The target is a putative pterin-4-alpha-carbinolamine dehydratase from Verrucomicrobiaceae.

Target sequence: MAELLEESKVAEHLATLPEWSREGAEIVRVYKFSSYMAGIDFVSQVAHVAEEANHHPDMLVGWRKVTVRLSTHSKGGLTKLDFALAKKVDGLVG

Starting antibody Fv: VH: EVQLVQSGAEVKKPGSSVKVSCKASGGTFRYSSFSWVRQAPGQGLEWMGGINLSLGAINYAQKFQGRVTITADESTSTAYMELSSLRSEDTAVYYCARRRFGPISVYSWGQGTLVTVSS VL: NFMLTQPHSVSESPGKTVTISCTRSSGSIGDYFVYWYQQRPGSAPTTVIYRSNKRPSGVPDRFSGSIDSSSNSASLTISGLKTEDEADYYCQSYDGSLGQRVFGGGTKLTVL

Computed backbone of the complex, before any changes:
Amino acid sequence: MAELLEESKVAEHLATLPEWSREGAEIVRVYKFSSYMAGIDFVSQVAHVAEEANHHPDMLVGWRKVTVRLSTHSKGGLTKLDFALAKKVDGLVG
Amino acid sequence: EVQLVQSGAEVKKPGSSVKVSCKASGGTFRYSSFSWVRQAPGQGLEWMGGINLSLGAINYAQKFQGRVTITADESTSTAYMELSSLRSEDTAVYYCARRRFGPISVYSWGQGTLVTVSS
Amino acid sequence: NFMLTQPHSVSESPGKTVTISCTRSSGSIGDYFVYWYQQRPGSAPTTVIYRSNKRPSGVPDRFSGSIDSSSNSASLTISGLKTEDEADYYCQSYDGSLGQRVFGGGTKLTVL
């Protein structure tokens, strides 16, 4: 069971994710795409990875961009699960 | 089923460039990523770089940064890898590998292209 | 940067089980998916495991993949070995911070 991370651990994990930023109890990345449909394809890929991990981001689909937000709502903040999923989502762009 | 057909074998002189093609059939070309992987005689697989067509993202292995260029042409469903300033150590079989997006994320591999660099 | 370390060779008798390890030198093996490829002599690689523990269609269920966080390694396990399993096997993983994909050095499987 994942525990709420101390602030120093959050900073440590976030340092390994240079495209992600902290917004309160969440970590956030905006992915930009060559087309609107590329963003939809990305959302579908993220959804499958999230379902496998049983940990789900909030996603906002905009014009040729997708905003991905991760938090562990049951803990009211960030856990190692948020950072693990962020890394896997970043792996989808490679 | 997705098939990848690569361009034919090439013999090149040191200092020249080679551009290898990888034509994909099956599935929507834009919903995939392509990796280029080489294998020198008797050696293991070495990742050179890749392109994610959905995101327009290109990444190169540090070893090849500055010598490799990866591109794609959606109108012909073809990915390309160009390696410049060839040396004898670049003699290898060059593979393209395509990963389809979706719940089944399996790489398909092209047949390989032998590039021989000799004087 | 990280490395994936595999044994150079393994051997086992037909009908037996072999496990090929893939140890990640830095960062967590569990953070990114691991893929396994089989390459028979003179042929292009083919995928036998994707997303760490999934089999593509057509790959026998005697092939399985796993992750061990305590040893920071992935494993390919082949049970009921057959002579046709004799091949080179490569693991591959990803480093999202650098956008890099890394192959292990490969393992030659001999079926005696």
């Amino acid at each position: 069971m994942a525990e709420l991370l101390e602030e120093s651990k959050v900073a440590e994990h976030l340092a390994t994710l240079p495209e992600w930023s902290r917004e309160g109890a969440e970590i956030v990345r905006v992915y930009k795409f060559s087309s609107y449909m590329a963003g939809i394809d990305f959302v579908s890929q993220v959804a499958h990875v999230a379902e496998e991990a049983n940990h789900h981001p909030d996603m906002l689909v905009g014009w040729r961009k997708v905003t991905v937000r991760l938090s562990t709502h049951s803990k009211g903040g960030l856990t190692k699960l948020d950072f693990a999923l962020a890394k896997k989502v970043d792996g989808l762009v490679g | 089923e997705v098939q990848l057909v690569q361009s034919g074998a090439e013999v090149k002189k040191p200092g020249s460039s080679v551009k290898v093609s990888c034509k994909a059939s099956g599935g929507t070309f834009r919903y995939s990523s392509f990796s280029w992987v080489r294998q020198a005689p008797g050696q293991g697989l070495e990742w050179m770089g890749g392109i994610n067509l959905s995101l327009g993202a290109i990444n190169y292995a540090q070893k090849f940064q500055g010598r490799v260029t990866i591109t794609a042409d959606e109108s012909t469903s073809t990915a390309y890898m160009e390696l410049s300033s060839l040396r004898s150590e670049d003699t290898a079989v060059y593979y393209c590998a395509r990963r389809r997006f979706g719940p089944i994320s399996v790489y398909s591999w092209g047949q390989g292209t032998l590039v021989t660099v000799s004087s | 940067n990280f490395m994936l370390t595999q044994p150079h060779s393994v051997s086992e008798s037909p009908g037996k089980t072999v496990t090929i390890s893939c140890t990640r030198s830095s960062g967590s093996i569990g953070d990114y998916f691991v893929y396994w490829y089989q390459q028979r002599p003179g042929s292009a690689p083919t995928t036998v495991i994707y997303r760490s523990n999934k089999r593509p269609s057509g790959v026998p269920d005697r092939f399985s993949g796993s992750i061990d966080s305590s040893s920071n390694s992935a494993s390919l396990t082949i049970s009921g070995l057959k002579t046709e399993d004799e091949a080179d096997y490569y693991c591959q993983s990803y480093d999202g911070s650098l956008g890099q994909r890394v192959f292990g050095g490969g393992t030659k499987l001999t079926v005696l």

Every structure and binding change described here is a computational prediction, not a measurement.

The first variant is H:Y31R (H: and L: mark the binder's heavy and light chains, target residues have no prefix, and each chain is numbered sequentially). The original tyrosine, in CDR-H1, rests against D41. Our model estimates that H:Y31R boosts binding. The arginine still lies against D41 and adds a salt bridge to it, so charge pairing is the likely benefit. This variant becomes the current lead.

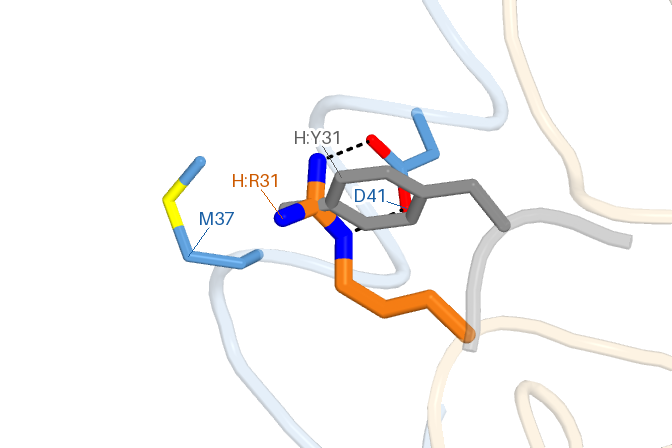
H:Y31R, with the old side chain in gray, the new one in orange, and target residues M37 and D41 in blue. Dashes in these pictures mark polar contacts in a single prediction; only those that persist from model to model count as bonds in the text.

H:F101Y/L:F33Q changes two phenylalanines: one in CDR-H3 that touches Q45, and one in CDR-L1 that covers V49, K88 and L92. Put simply, the pair is predicted to make the binder stick far less tightly. No reliable bound structure emerges. Adding polarity to hydrophobic contacts may be the problem, but neither mutation can be blamed individually. Both are dropped.

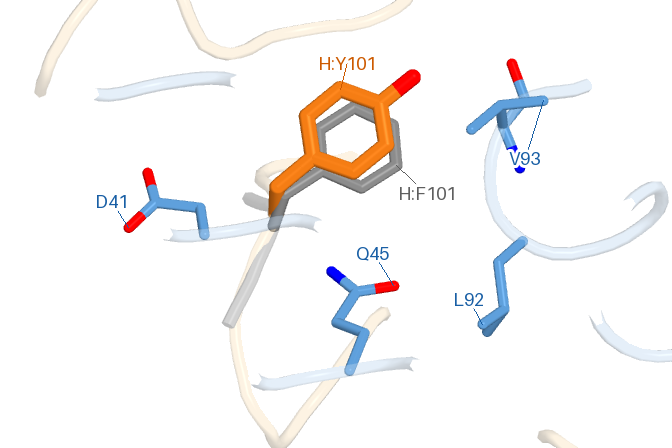
H:F101Y with target residues D41, Q45, L92 and V93.

H:F101M replaces the same CDR-H3 ring beside Q45 with methionine. If you make this mutation, predicted binding goes up sharply. The methionine reaches V93, and its flexible, nonpolar chain probably fits this surface better than a rigid ring does. The current lead now carries H:Y31R/H:F101M.

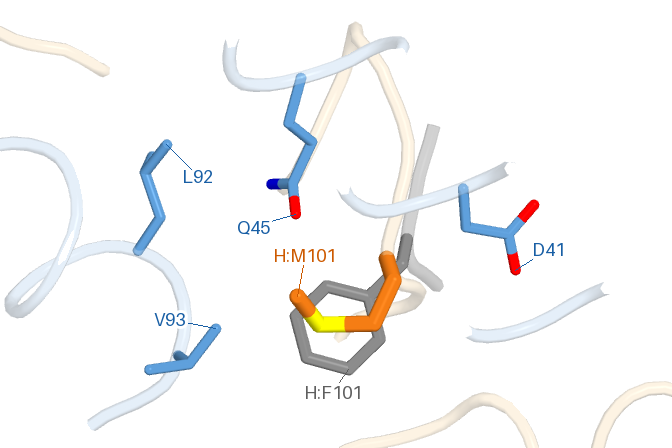
H:F101M with target residues D41, Q45, L92 and V93.

H:R31D/L:R101Y exchanges two arginines. H:R31 touches M37 and pairs with D41, while L:R101 in CDR-L3 hydrogen-bonds to the backbone of G91 and G94. The modelled grip of this variant loosens. The aspartate puts a negative charge near D41, the tyrosine holds only G94, and H:R30 loses its bond to S34. Repulsion plausibly contributes, though the two mutations' effects cannot be separated. Neither is kept.

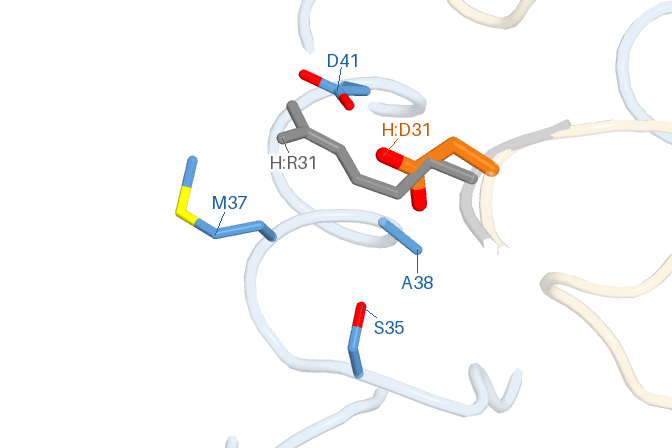
H:R31D with target residues S35, M37, A38 and D41.

H:G102K adds a long, charged side chain to a CDR-H3 glycine whose backbone hydrogen-bonds to Q45. Our model estimates that this diminishes binding. The lysine only grazes Q45, and L:F33 loses contact with L92. The likely cost is giving up these interactions with nothing to replace them. The current lead keeps its glycine.

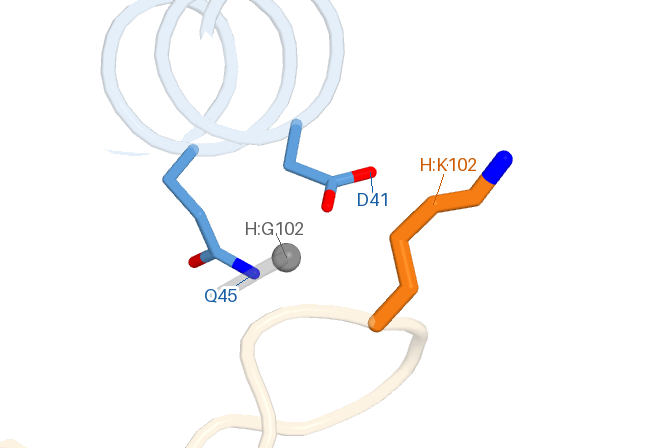
H:G102K with target residues D41 and Q45.

H:S54G/L:G99K alters a CDR-H2 serine that bonds to S34 through its backbone and a CDR-L3 glycine with no lasting target contact. In short, the pair is expected to make the binder stick more tightly. H:G54 preserves the backbone bonds, L:K99 forms a salt bridge with E19, and H:P103 gains contact with S44. The new charge pair is a plausible cause, but neither mutation is tested alone. Both join the current lead.

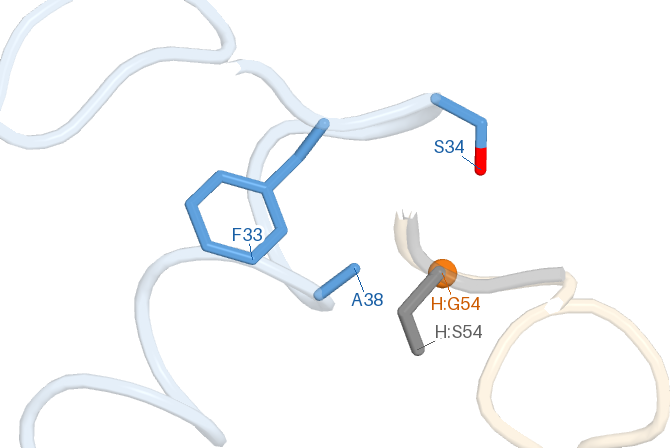
H:S54G with target residues F33, S34 and A38.

L:K54H replaces a CDR-L2 lysine that lies against E52 and forms a salt bridge with it. If you make this change, computed binding stays about the same. The histidine hydrogen-bonds to E52, which may be enough because L:R51 already supplies that glutamate with a positive partner. The current lead retains lysine.

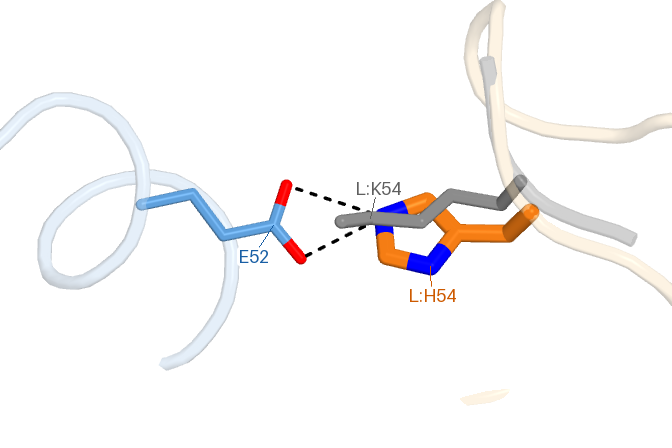
L:K54H with target residue E52.

H:R30T shortens a CDR-H1 arginine that hydrogen-bonds to the backbone of S34. The predicted grip neither tightens nor loosens appreciably. Threonine just brushes S34, while H:M101 loses contact with V93 and H:P103 with S44. These particular contacts appear dispensable, and the mutation is not carried forward.

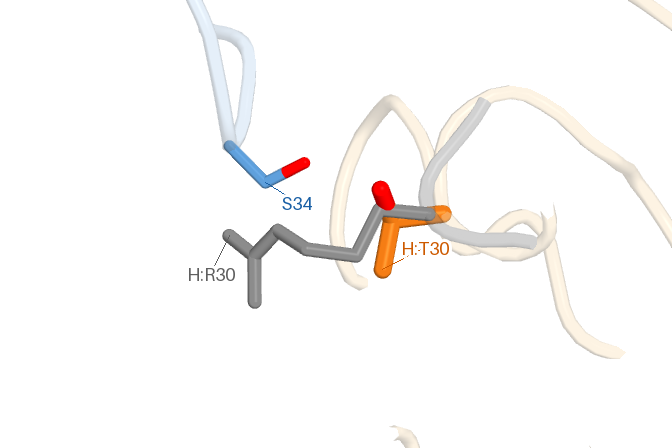
H:R30T with target residue S34.

H:P103H swaps out the CDR-H3 proline that sits against S44 and H48. Our model estimates essentially no change in binding. The histidine both touches and hydrogen-bonds to H48, but it leaves S44, and H:R31 slips off A38. Gains and losses may cancel, and the proline stays.

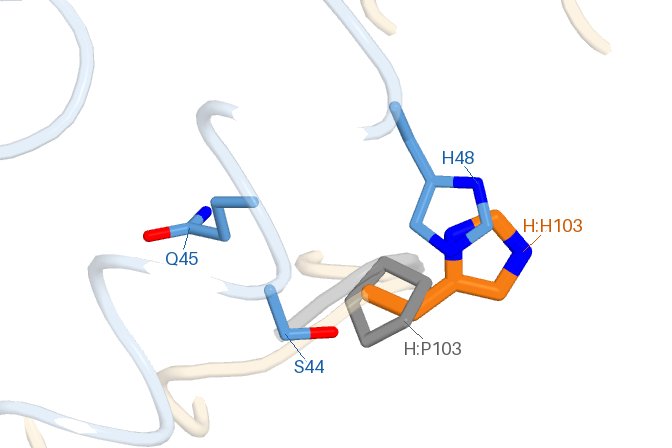
H:P103H with target residues S44, Q45 and H48.

H:L55F/L:K54R enlarges a CDR-H2 leucine that contacts F33 and V93, and replaces the lysine paired with E52. Put simply, the binder is predicted to stick much as before. The phenylalanine extends its contacts to the target's Y31 and K32, and the arginine preserves the salt bridge. Elsewhere, H:R31 loses A38, H:M101 loses V93 and H:P103 loses S44, so packing seems to be redistributed rather than improved. The current lead is unchanged.

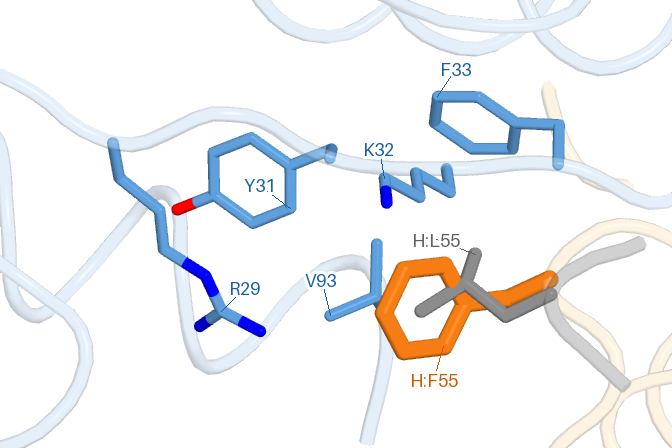
H:L55F with target residues R29, Y31, K32, F33 and V93.

H:M101V/L:R51N shortens two side chains. The methionine lies against D41, F42 and V93, and the CDR-L2 arginine touches V49 while pairing with E52. If you make both mutations, predicted binding goes down. Valine reaches only D41, asparagine makes no persistent contact, and H:P103 leaves S44. Lost reach or lost charge could each be responsible, and the variant is set aside.

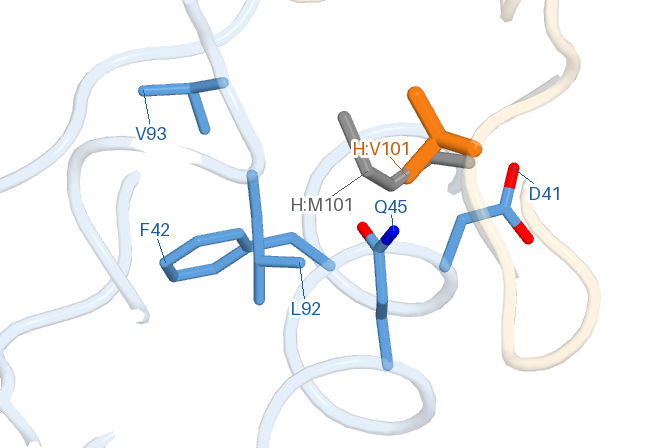
H:M101V with target residues D41, F42, Q45, L92 and V93.

L:F33N/L:Y94A replaces two aromatic residues: the phenylalanine over V49, K88 and L92, and a CDR-L3 tyrosine lying across G91 and G94. The computed grip loosens greatly. The model cannot place this binder with confidence, so there are no new contacts to interpret. The small replacements probably cannot cover the surface the rings did, although each ring's share is unknown. The current lead keeps both rings.

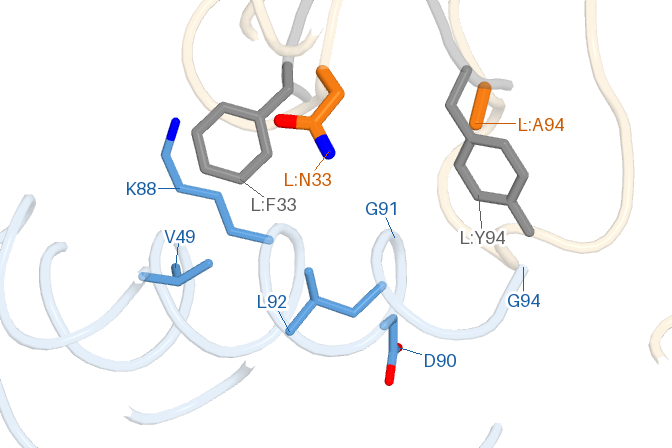
L:F33N/L:Y94A with target residues V49, K88, D90, G91, L92 and G94.

H:G102T returns to the glycine whose backbone bonds to Q45. By our model's estimate, binding hardly changes. Threonine makes only glancing contact with Q45, and H:M101 loses V93. However, Q45 gains a hydrogen bond from the backbone of H:M101 and a contact with H:P103. This compensation may explain why threonine is tolerated where lysine is not. The mutation is not adopted.

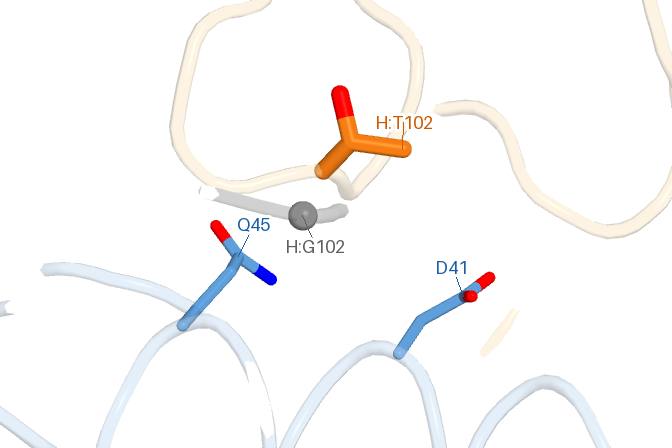
H:G102T with target residues D41 and Q45.

H:R31W puts tryptophan in place of the arginine that lies along M37 and A38 and pairs with D41. In plain terms, the binder is predicted to stick much less tightly. Tryptophan still touches M37 and A38 but cannot form the salt bridge. H:R30 loses S34 and H:M101 loses V93, while H:S105 gains a hydrogen bond to Q45. The missing charge, perhaps compounded by the bulky ring, is the likely cause. Arginine stays.

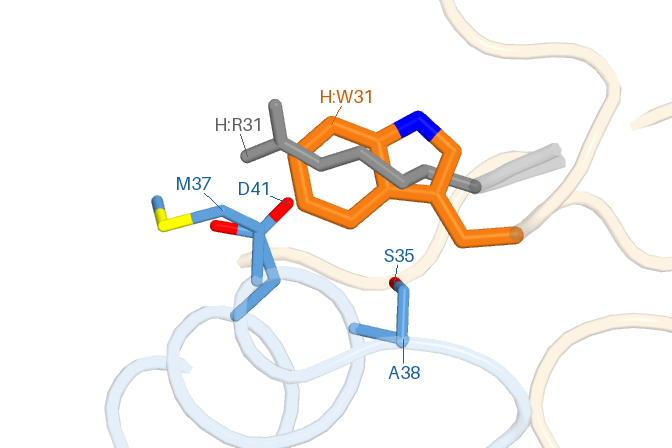
H:R31W with target residues S35, M37, A38 and D41.

H:G54E introduces an acid at the CDR-H2 glycine that bonds to S34 through its backbone. If you make this mutation, modelled binding goes down. The backbone bonds survive and the glutamate touches A38, but its charge sits near D41. H:R31 also loses contact with M37 and A38, and H:P103 with S44. Repulsion and crowding probably outweigh the added contact, and the current lead keeps glycine.

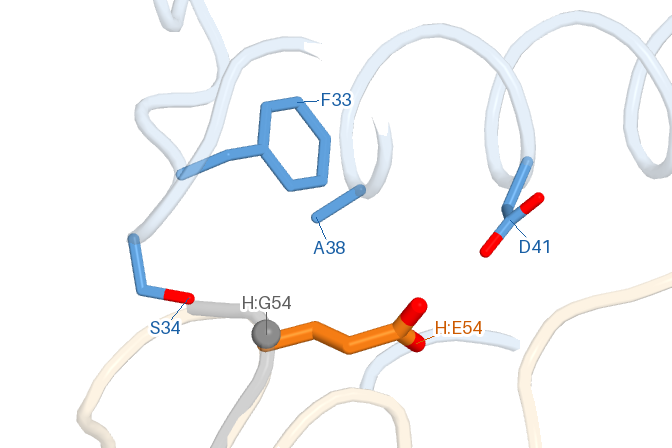
H:G54E with target residues F33, S34, A38 and D41.

H:R30S places serine where arginine bonds to the S34 backbone. The predicted grip of this variant is about as firm as the current lead's. Serine scarcely reaches S34, and H:M101 loses V93, again suggesting that neither contact is essential. The variant is not kept.

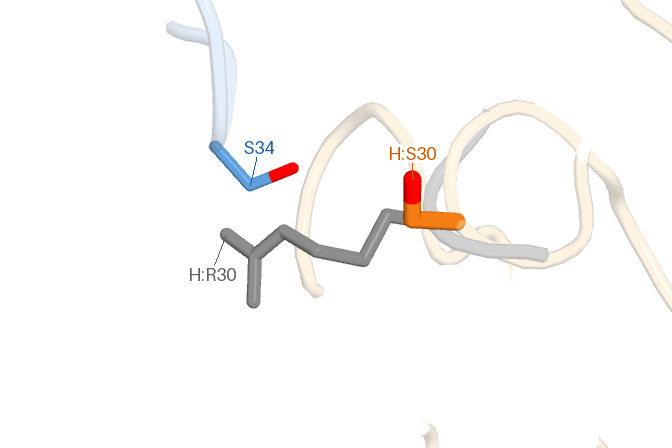
H:R30S with target residue S34.

H:R30D reverses the charge of that same arginine beside S34. Our model estimates that binding is largely unaffected. The aspartate only skims S34 and S35, and H:P103 loses S44. An acid is probably tolerated here because these target neighbours are uncharged, unlike the D41 faced by acids at heavy-chain positions 31 and 54. The current lead stands.

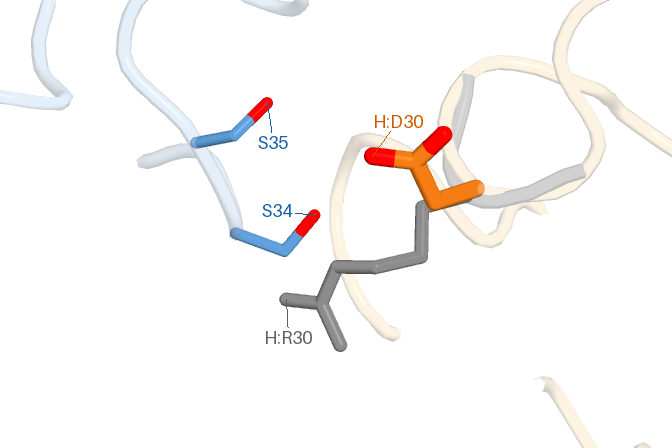
H:R30D with target residues S34 and S35.

H:R31Y restores the starting tyrosine in place of the arginine that contacts M37, A38 and D41. Put simply, the reversal is expected to make the binder stick less tightly. Tyrosine keeps M37 and A38 but gives up the salt bridge, while H:R30 loses its bond to S34 and H:S105 gains one to Q45. As with tryptophan, aromatic packing seems a poor substitute for the charge pair, and the mutation is dropped.

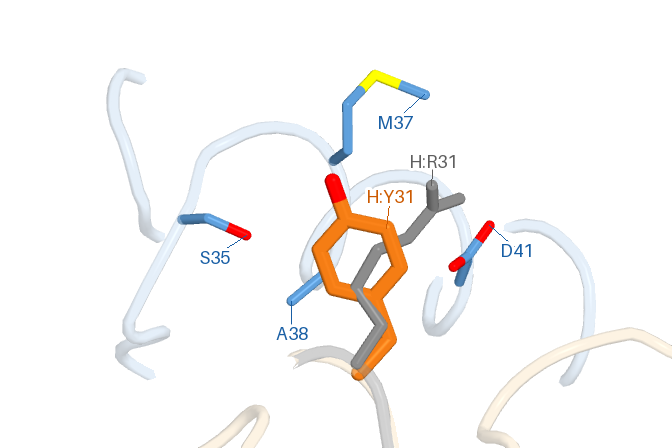
H:R31Y with target residues S35, M37, A38 and D41.

The best design overall carries H:Y31R/H:S54G/H:F101M/L:G99K. It has a confidently modelled interface and is predicted to bind far better than the starting antibody.

Final sequence: VH: EVQLVQSGAEVKKPGSSVKVSCKASGGTFRRSSFSWVRQAPGQGLEWMGGINLGLGAINYAQKFQGRVTITADESTSTAYMELSSLRSEDTAVYYCARRRMGPISVYSWGQGTLVTVSS VL: NFMLTQPHSVSESPGKTVTISCTRSSGSIGDYFVYWYQQRPGSAPTTVIYRSNKRPSGVPDRFSGSIDSSSNSASLTISGLKTEDEADYYCQSYDGSLKQRVFGGGTKLTVL

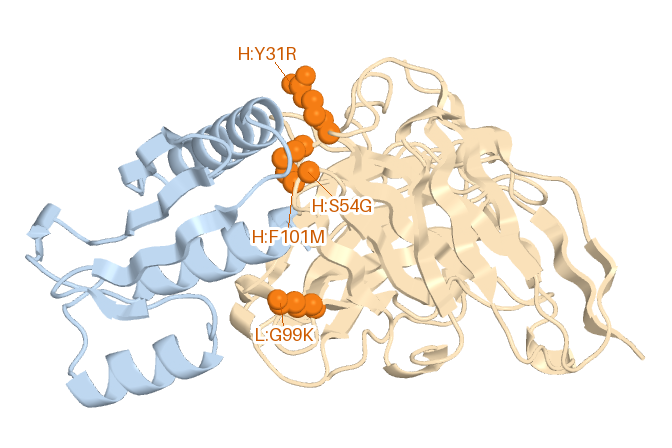
The whole final complex, with the target in pale blue, the binder in pale orange and the side chains that differ from the start as orange spheres.

Against this target, the predictions favor positive charges facing its acidic residues, together with well-fitted nonpolar contacts. The clearest preferences, each shown by a single mutation, are for H:R31 opposite D41 and the flexible H:M101 against D41, F42 and V93. Paired mutations give less direct support to the aromatic L:F33 and L:Y94 over the surface around V49, G91 and L92, to L:R51 opposite E52, and to L:K99 opposite E19 combined with the small H:G54.

There is more predicted freedom at H:R30, H:L55, H:P103 and L:K54, where the substitutions tried make little difference even when they add contacts. H:G102 tolerates threonine but not lysine. The predictions argue against placing acids near D41, trading H:R31 for an aromatic ring, shortening H:M101 and L:R51 together, or stripping the light chain of its rings at L:F33 and L:Y94.